Researcher: The target is an antibiotic biosynthesis monooxygenase from an Actinomycetota bacterium: MIVEHALFTIRAGSEADFEAAFEQARLVIATSQGFGSLNLSRCIETPEQYLLLVEWDTLEDHTVGFRESELFVEWRRILSPYFDSLPEVTHFTPLTRS

The starting nanobody, numbered sequentially along its chain, is: QVQLVESGGGLVQAGGSLRLSCAASGFISDNSVWRWYRQAPGKEREWVAAIIWISGKTYYADSVKGRFTISRDNAKNTVYLQMNSLKPEDTAVYYCNVVDLPSLTGTLQYWGQGTQVTVSA

Computed backbone of the complex, before any changes:
């Protein structure tokens, strides 16, 4: 299990529309092989920024399975109209789980 | 407490068809995704197909595209996998999985116990 860390910067004034679009997009990503869970949070200090955390069974489930699929095309179609810039994406191996 | 019960597995000749069912007991929100996985002996679990409950939109692995169809019956709280043109390589235990996303911050996941599909040459 790995954690995807995605930081979105949303065009000023588009935050509510982005959140509404994310209601649809989260169902798309949840269809993907190896998808475990997600959590979307809004940055307190910089309210146009959002943190998405996604648990995947493997790194390749995200970087190959999802990112190279028709699911990712749909994901981008739903969300990219609201992006101010390209999302910043990194991946983490959890050190301790409970 | 949600439980998923798969049914419809069995032995079938190559070229034949089977329909699997996955029935849920307990509450699953409309914001849910129902997935089929399969696992052959000695292999990793493989994603097969998925359906978004509320919209009915479907997705398939390349290995089954054109042969398998996932569908839902809203009244029965049930998802089906129609498997046509079966091949010996489709032999596996088939698992139903539900991802329930009732909020932007919550994920609940459920697995069935599986149903065996065996495709003879």
């Amino acid at each position: 299990m790995i954690v995807e860390h995605a930081l979105f910067t949303i065009r000023a004034g588009s935050e509510a529309d982005f959140e509404a679009a994310f209601e649809q997009a989260r169902l798309v990503i949840a269809t993907s092989q190896g998808f475990g869970s997600l959590n979307l949070s809004r940055c307190i200090e910089t309210p146009e920024q959002y943190l998405l955390l996604v648990e995947w069974d493997t790194l390749e489930d995200h970087t190959v399975g999802f990112r190279e699929s028709e699911l990712f095309v749909e994901w981008r179609r739903i969300l990219s109209p609201y992006f101010d810039s390209l999302p910043e994406v990194t991946h983490f191996t959890p050190l301790t789980r409970s | 407490q949600v439980q998923l019960v798969e049914s419809g597995g069995g032995l079938v000749q190559a070229g034949g068809s089977l329909r699997l069912s996955c029935a849920a007991s307990g509450f699953i929100s409309d914001n849910s995704v129902w997935r089929w996985y399969r696992q052959a002996p000695g292999k990793e679990r493989e994603w097969v197909a998925a359906i978004i409950w509320i919209s009915g939109k479907t997705y398939y692995a390349d290995s089954v595209k054109g042969r398998f169809t996932i569908s839902r019956d809203n009244a029965k709280n049930t998802v089906y996998l129609q498997m046509n043109s079966l091949k010996p390589e489709d032999t596996a235990v088939y698992y139903c999985n539900v991802v329930d996303l009732p909020s932007l911050t919550g994920t609940l996941q459920y697995w069935g116990q599986g149903t065996q599909v065996t495709v003879s040459a």

Modeller: All structures and effects here come from computed predictions of the interface, not from measurements.

Researcher: What do N31→D in the binder's CDR1 and S103→T in CDR3 do?

Modeller: They give a predicted gain and become the baseline. N31 only grazes target R26 and L27, whereas D31 forms a salt bridge with R26, plausibly outweighing the nearby negative charge of target E23. T103 loses serine's backbone hydrogen bond to R26, while binder L104 gains contact with target L40. Neither substitution is tested alone.

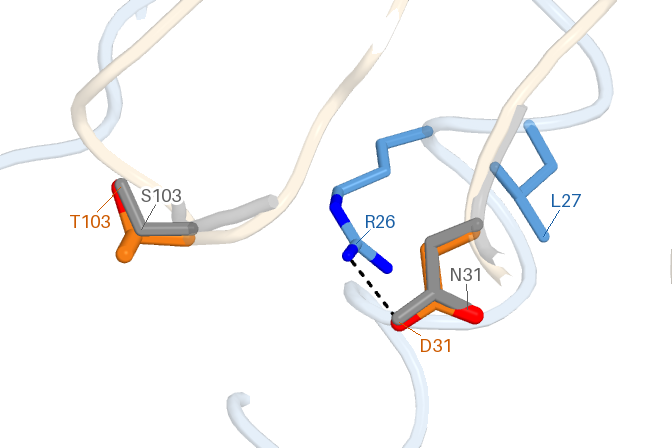
N31→D and S103→T beside target R26 and L27, with old side chains gray, new ones orange and target residues blue. Throughout, dashed lines are the polar contacts of just the one model drawn; the text counts only contacts that most of the models share.

Researcher: What about R35→M in CDR1 with T105→Y in CDR3?

Modeller: Predicted binding is essentially unchanged, so the baseline stays. Methionine keeps contact with target T31 but cannot make arginine's hydrogen bonds to the backbone of target S32 and F35. Y105 retains the backbone hydrogen bond to target N39, which needs no particular side chain.

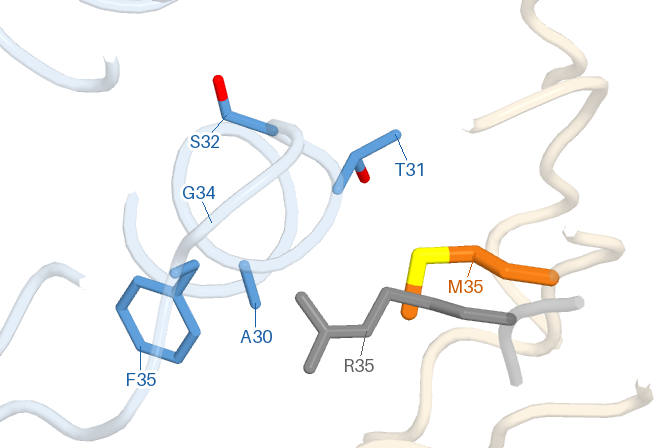
R35→M with target A30, T31, S32, G34 and F35.

Researcher: And I52→R in CDR2?

Modeller: That is computed to be unfavorable. I52 rests against L27 and T31 on a target helix. Arginine trades these for contact with target V28 and a salt bridge to E74. Compact hydrophobic packing seems more valuable here than a charge pair.

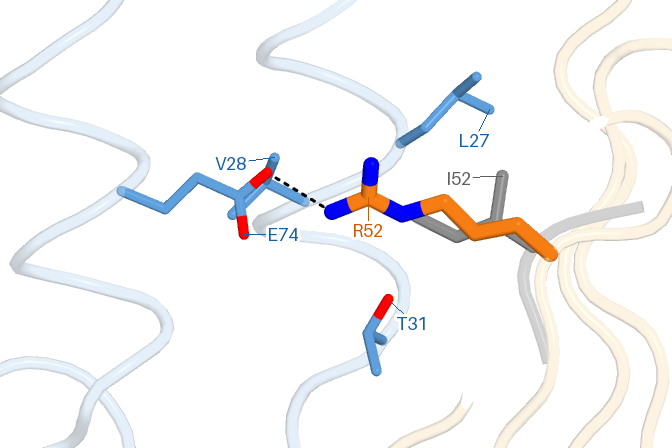
I52→R with target L27, V28, T31 and E74.

Researcher: How does a candidate with I54→K in CDR2 and T105→S fare?

Modeller: The modelled interaction gets stronger, and both carry forward. I54 only brushes target L27, and lysine has no persistent contact. S105 keeps the backbone bond to target N39 but loses threonine's packing there, and binder L104 loses target F22. These contacts don't explain the gain.

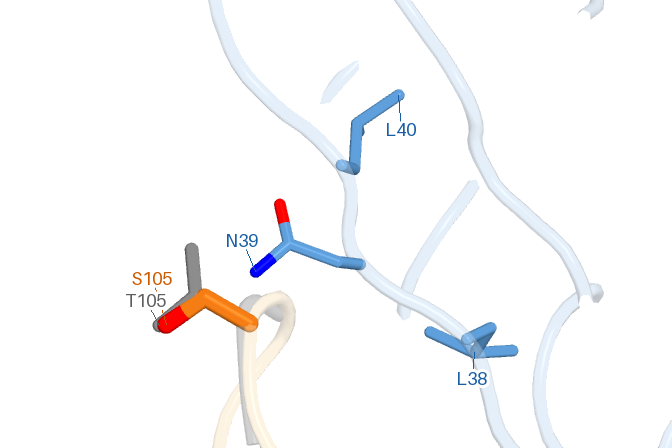
T105→S beside target L38, N39 and L40.

Researcher: What happens with L104→K in CDR3?

Modeller: Predicted binding is reduced. Leucine lies against target E23, R26 and L40, and its backbone hydrogen-bonds to that of L40. Lysine keeps only the E23 contact. Its charge probably suits neither the greasy L40 nor the positive R26.

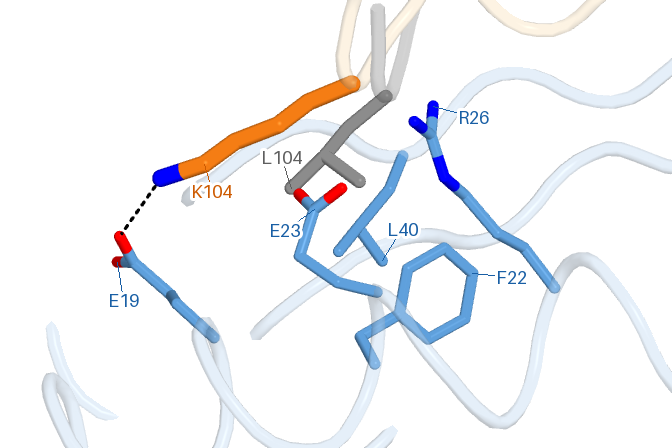
L104→K with target E19, F22, E23, R26 and L40.

Researcher: Suppose we combine K54→S with L101→A in CDR3.

Modeller: That candidate is less likely to bind, by the model. Serine adds only a faint touch on target L27. A101 still contacts target R26 but lacks leucine's reach to L27, and binder L104 loses its backbone bond to target L40. The smaller side chain may let CDR3 shift, though its effect isn't isolated.

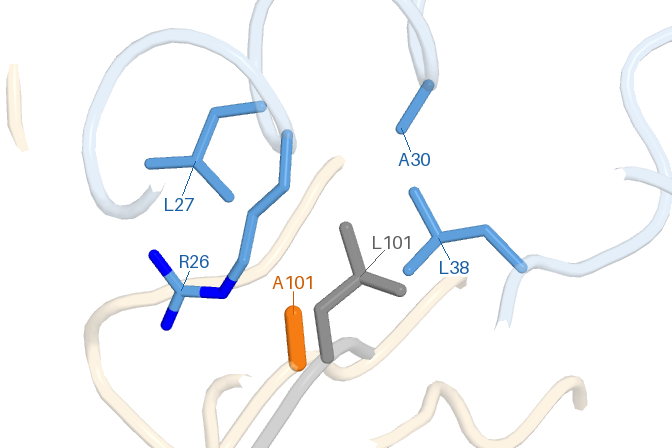
L101→A with target R26, L27, A30 and L38.

Researcher: Does K57→R in CDR2 matter?

Modeller: The prediction is about level, and K57 stays. Both side chains form a salt bridge with target E74, so either positive group appears to serve.

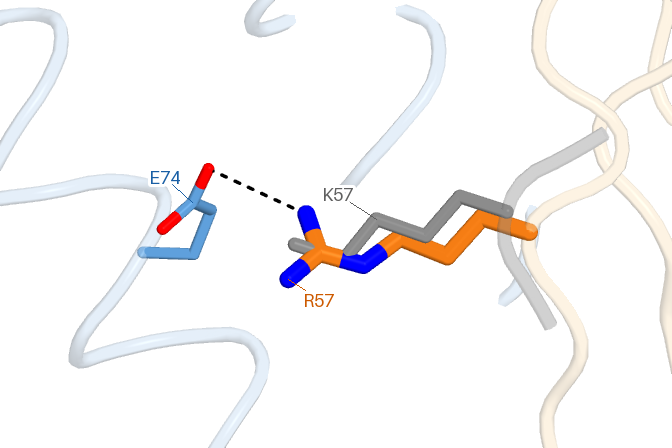
K57→R beside target E74.

Researcher: Next is R35→Y with A50→L in CDR2.

Modeller: The predicted loss is large, and the model cannot place the binder reliably. In the baseline, both positions meet target T31, and R35 bonds to the backbone of target A30, S32 and F35. A rigid ring and a larger aliphatic group may crowd that spot, but there are no trustworthy new contacts to confirm it.

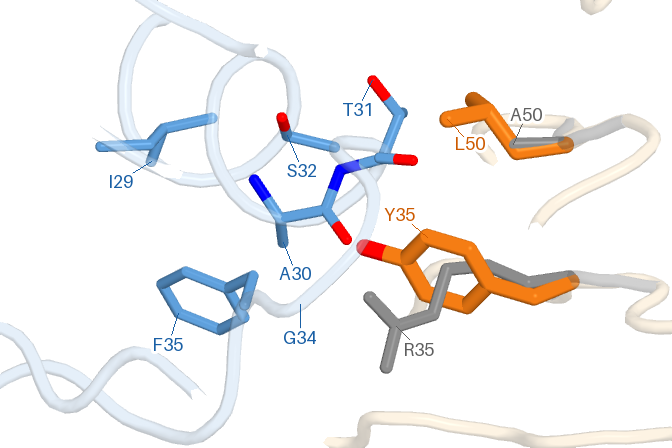
R35→Y and A50→L laid onto the baseline pose, with target A30, T31, S32, G34 and F35.

Researcher: What about V99→F and L104→D, both in CDR3?

Modeller: Predicted binding is sharply reduced, with no dependable binding geometry. V99 normally sits against target F35, where a phenyl ring may not fit. Aspartate would replace L104's hydrophobic surface with a negative charge near target E23. Either could be responsible.

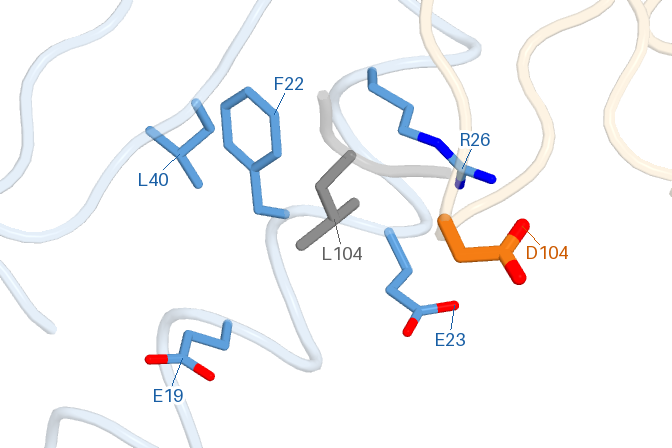
L104→D laid onto the baseline pose, with target E19, F22, E23, R26 and L40.

Researcher: And I52→G together with T103→W?

Modeller: The modelled interaction gets much weaker. Glycine has no side chain to replace I52 against target L27 and T31, and binder V33 also loses L27. Tryptophan spreads over target F22, E23 and R26, where threonine only skims R26. That added surface apparently cannot make up for the losses along the helix.

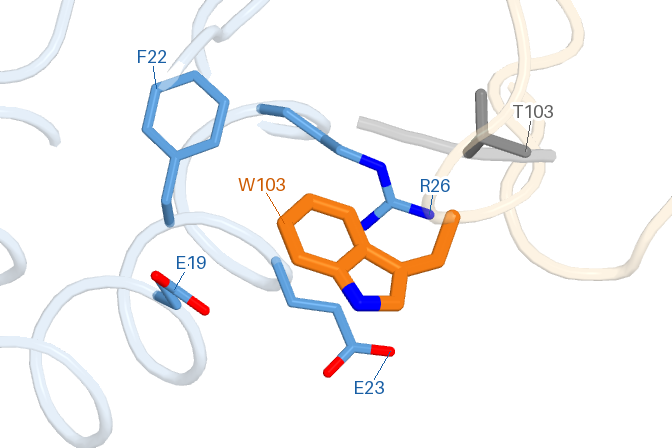
T103→W with target E19, F22, E23 and R26.

Researcher: What does R35→M do on its own?

Modeller: It is computed to be roughly neutral, so R35 stays. Methionine keeps target T31 and gives up the hydrogen bonds to target A30, S32 and F35. Binder Y37 loses its bond to the backbone of target G34, while binder Q109 gains one to F35. Arginine's bonds look dispensable, at least when a flexible chain still reaches T31.

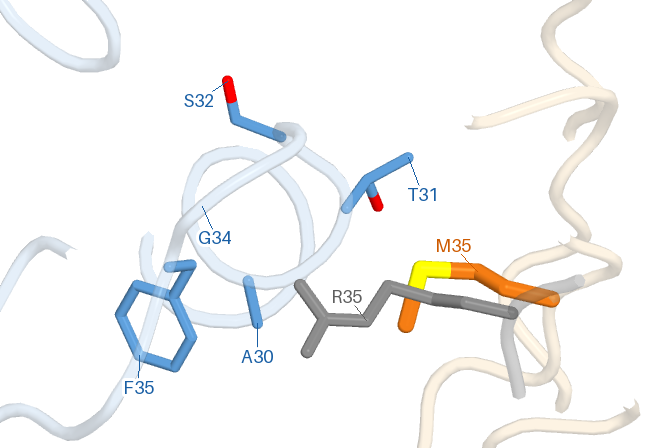
R35→M with target A30, T31, S32, G34 and F35.

Researcher: How about V33→L in CDR1 and Y59→F in CDR2?

Modeller: By the model, this candidate is far less likely to bind, and its position on the target is uncertain. V33 nestles against target L27, A30 and T31, while Y59 meets T31 and L71. Leucine may be too long for its site, or the tyrosine hydroxyl may matter; the pair cannot tell us which.

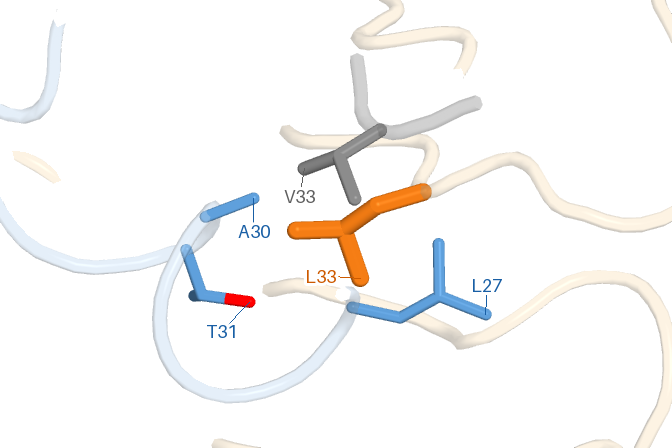
V33→L with target L27, A30 and T31.

Researcher: What comes of G106→S in CDR3?

Modeller: Predicted binding is improved, and S106 joins the baseline. Glycine and serine both make only glancing contact with target L38, but binder L104 regains target F22. Serine might restrain the loop, since it allows fewer backbone shapes. The F22 contact alone is a poor explanation, because it also returns with the neutral K57→R.

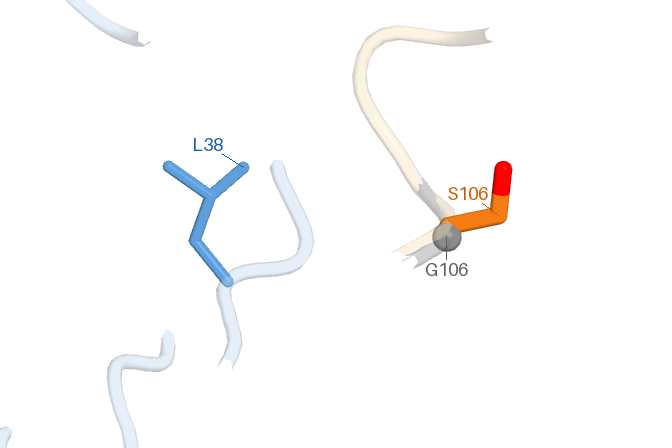
G106→S beside target L38.

Researcher: Now take D31→I with A50→Y.

Modeller: This is computed to be strongly unfavorable, and no credible complex emerges. Isoleucine cannot form D31's salt bridge to target R26, and tyrosine puts a large ring where alanine meets target T31. Both candidates that enlarge position 50 fare badly, which hints at limited room, although each carries another substitution.

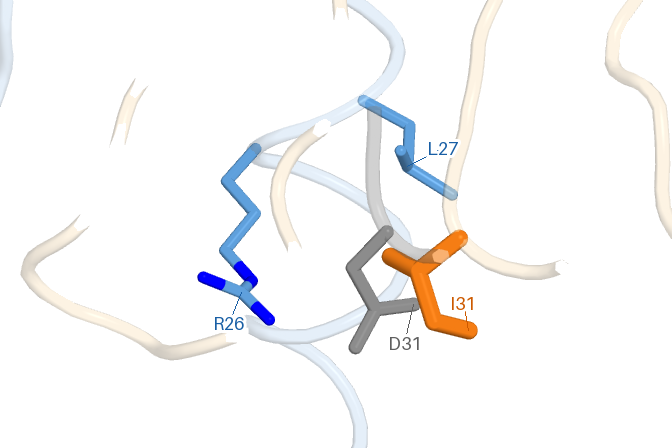
D31→I with target R26 and L27.

Researcher: What about P102→E and S105→Y in CDR3?

Modeller: They bring a predicted loss. Like proline, E102 hardly meets target R26, and it forms no salt bridge. Y105 keeps the backbone bond to target N39, but binder L104 loses target L40. Since Y105 also appears in a neutral candidate, losing proline's rigidity may contribute, though that comparison is against threonine at 105.

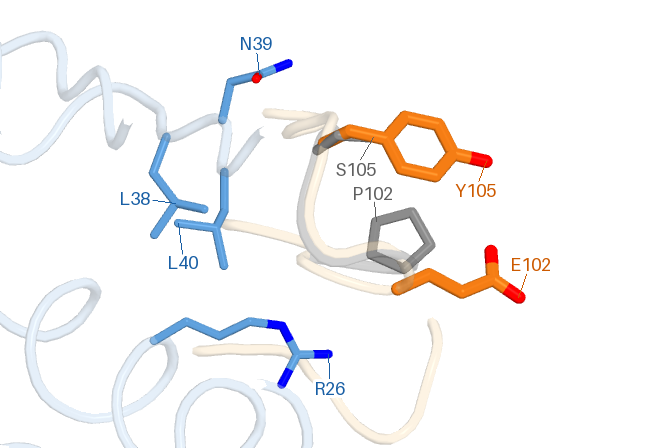
S105→Y and P102→E with target R26, L38, N39 and L40.

Researcher: And L104→Y with T107→I, also in CDR3?

Modeller: Predicted binding falls steeply. Tyrosine keeps target F22, E23 and R26 and adds hydrogen bonds to E23 and the backbone of E19, but loses leucine's packing and backbone bond with L40. I107 still touches target S37, yet has no hydroxyl to bond to the L38 backbone. Binder S105 also releases target N39, so CDR3 seems to peel away from the target strand.

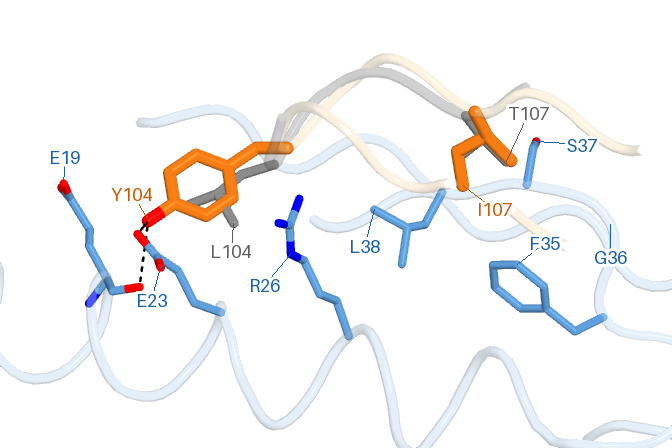
L104→Y and T107→I with target E19, E23, R26, S37 and L38.

Researcher: What do T103→D and T107→Y do?

Modeller: The model predicts a large loss. D103, like threonine, stays at the fringe of target R26 without a salt bridge. Y107 keeps target S37 but loses the hydrogen bond to L38. Tyrosine has a hydroxyl, though presumably too far out to stand in for threonine's. The aspartate may share the blame.

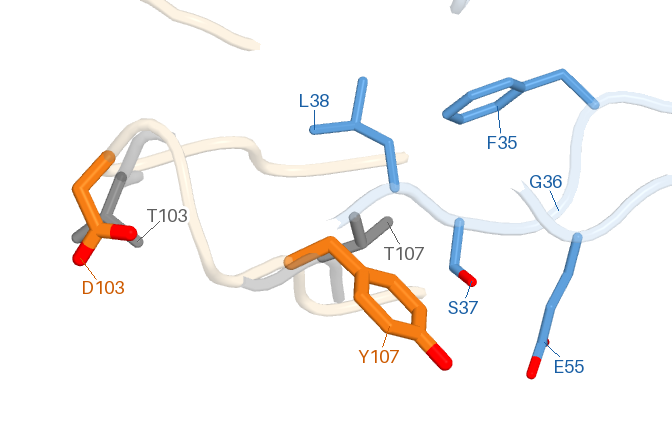
T107→Y and T103→D with target F35, G36, S37 and L38.

Researcher: How does P102→Y with T103→E compare?

Modeller: The modelled interaction gets weaker. Y102 remains marginal to target R26, and E103 loses even threonine's light touch. Binder L101 picks up target F35 and L38, while L104 loses target E23 and L40. These peripheral positions may matter through the shape they give CDR3.

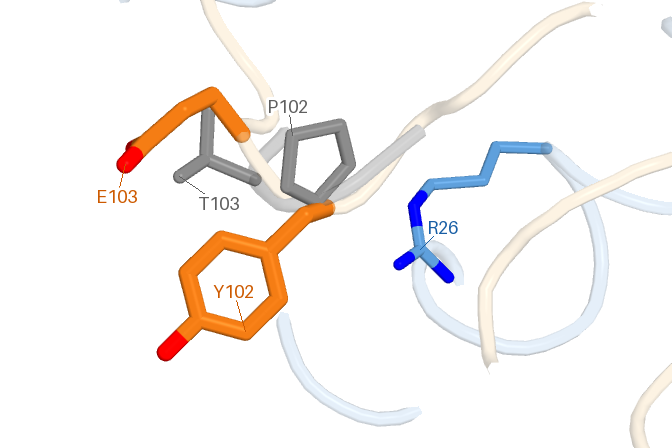
P102→Y and T103→E beside target R26.

Researcher: And T103→V with L104→V?

Modeller: Binding is predicted to be much weaker. V103 skims target R26 as threonine does. V104, shorter than leucine, only brushes target E23 and R26 and loses F22 and L40, while binder S105 loses its bond to target N39. Being hydrophobic seems insufficient at 104 without leucine's reach.

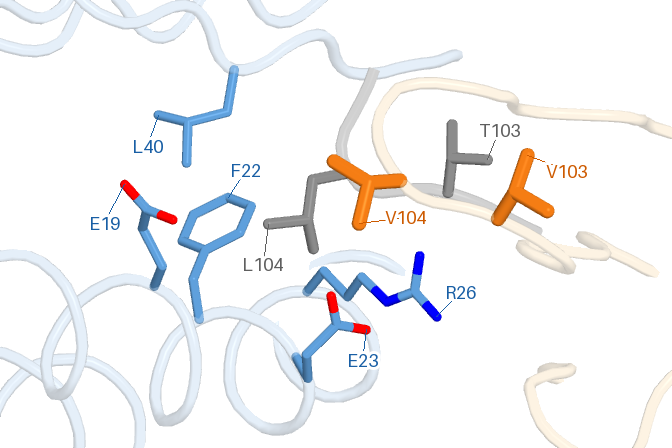
L104→V and T103→V with target E19, F22, E23, R26 and L40.

Researcher: Which design is best overall?

Modeller: The one carrying N31→D, I54→K, S103→T, T105→S and G106→S. Its modelled interface is confident, and its predicted binding is far better than the starting design's: QVQLVESGGGLVQAGGSLRLSCAASGFISDDSVWRWYRQAPGKEREWVAAIIWKSGKTYYADSVKGRFTISRDNAKNTVYLQMNSLKPEDTAVYYCNVVDLPTLSSTLQYWGQGTQVTVSA

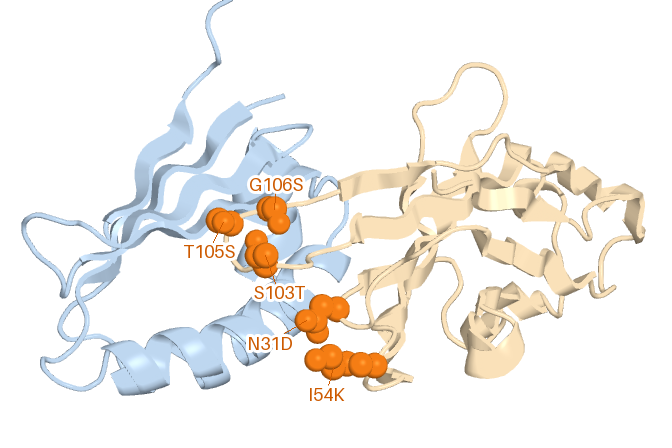
The final complex, with the target pale blue, the binder pale orange and side chains that differ from the start as orange spheres.

Researcher: What does this target want from a binder?

Modeller: The predictions favor close-fitting side chains along the target helix at L27, A30 and T31, supplied by binder V33, A50, I52, Y59 and L101. Binder D31 offers a negative charge to target R26, and V99 meets target F35. Position 35 accepts arginine or methionine against T31, and position 57 accepts lysine or arginine opposite E74.

In CDR3, they favor leucine at 104, reaching target F22, E23, R26 and L40. The backbones of binder L104 and S105 bond to target L40 and N39, and the small hydroxyl-bearing T107 bonds to L38. Serine is preferred over glycine at 106, and P102 and T103 are best kept.

They argue against charge at 52 or 104, shortening 52, 101 or 104, adding bulk at 33, 50 or 99, and replacing T107 with a larger side chain. Much of that rests on paired substitutions, so it is less certain. New salt bridges or hydrogen bonds bring no predicted benefit in the candidates that give up the helix packing or the strand bonds.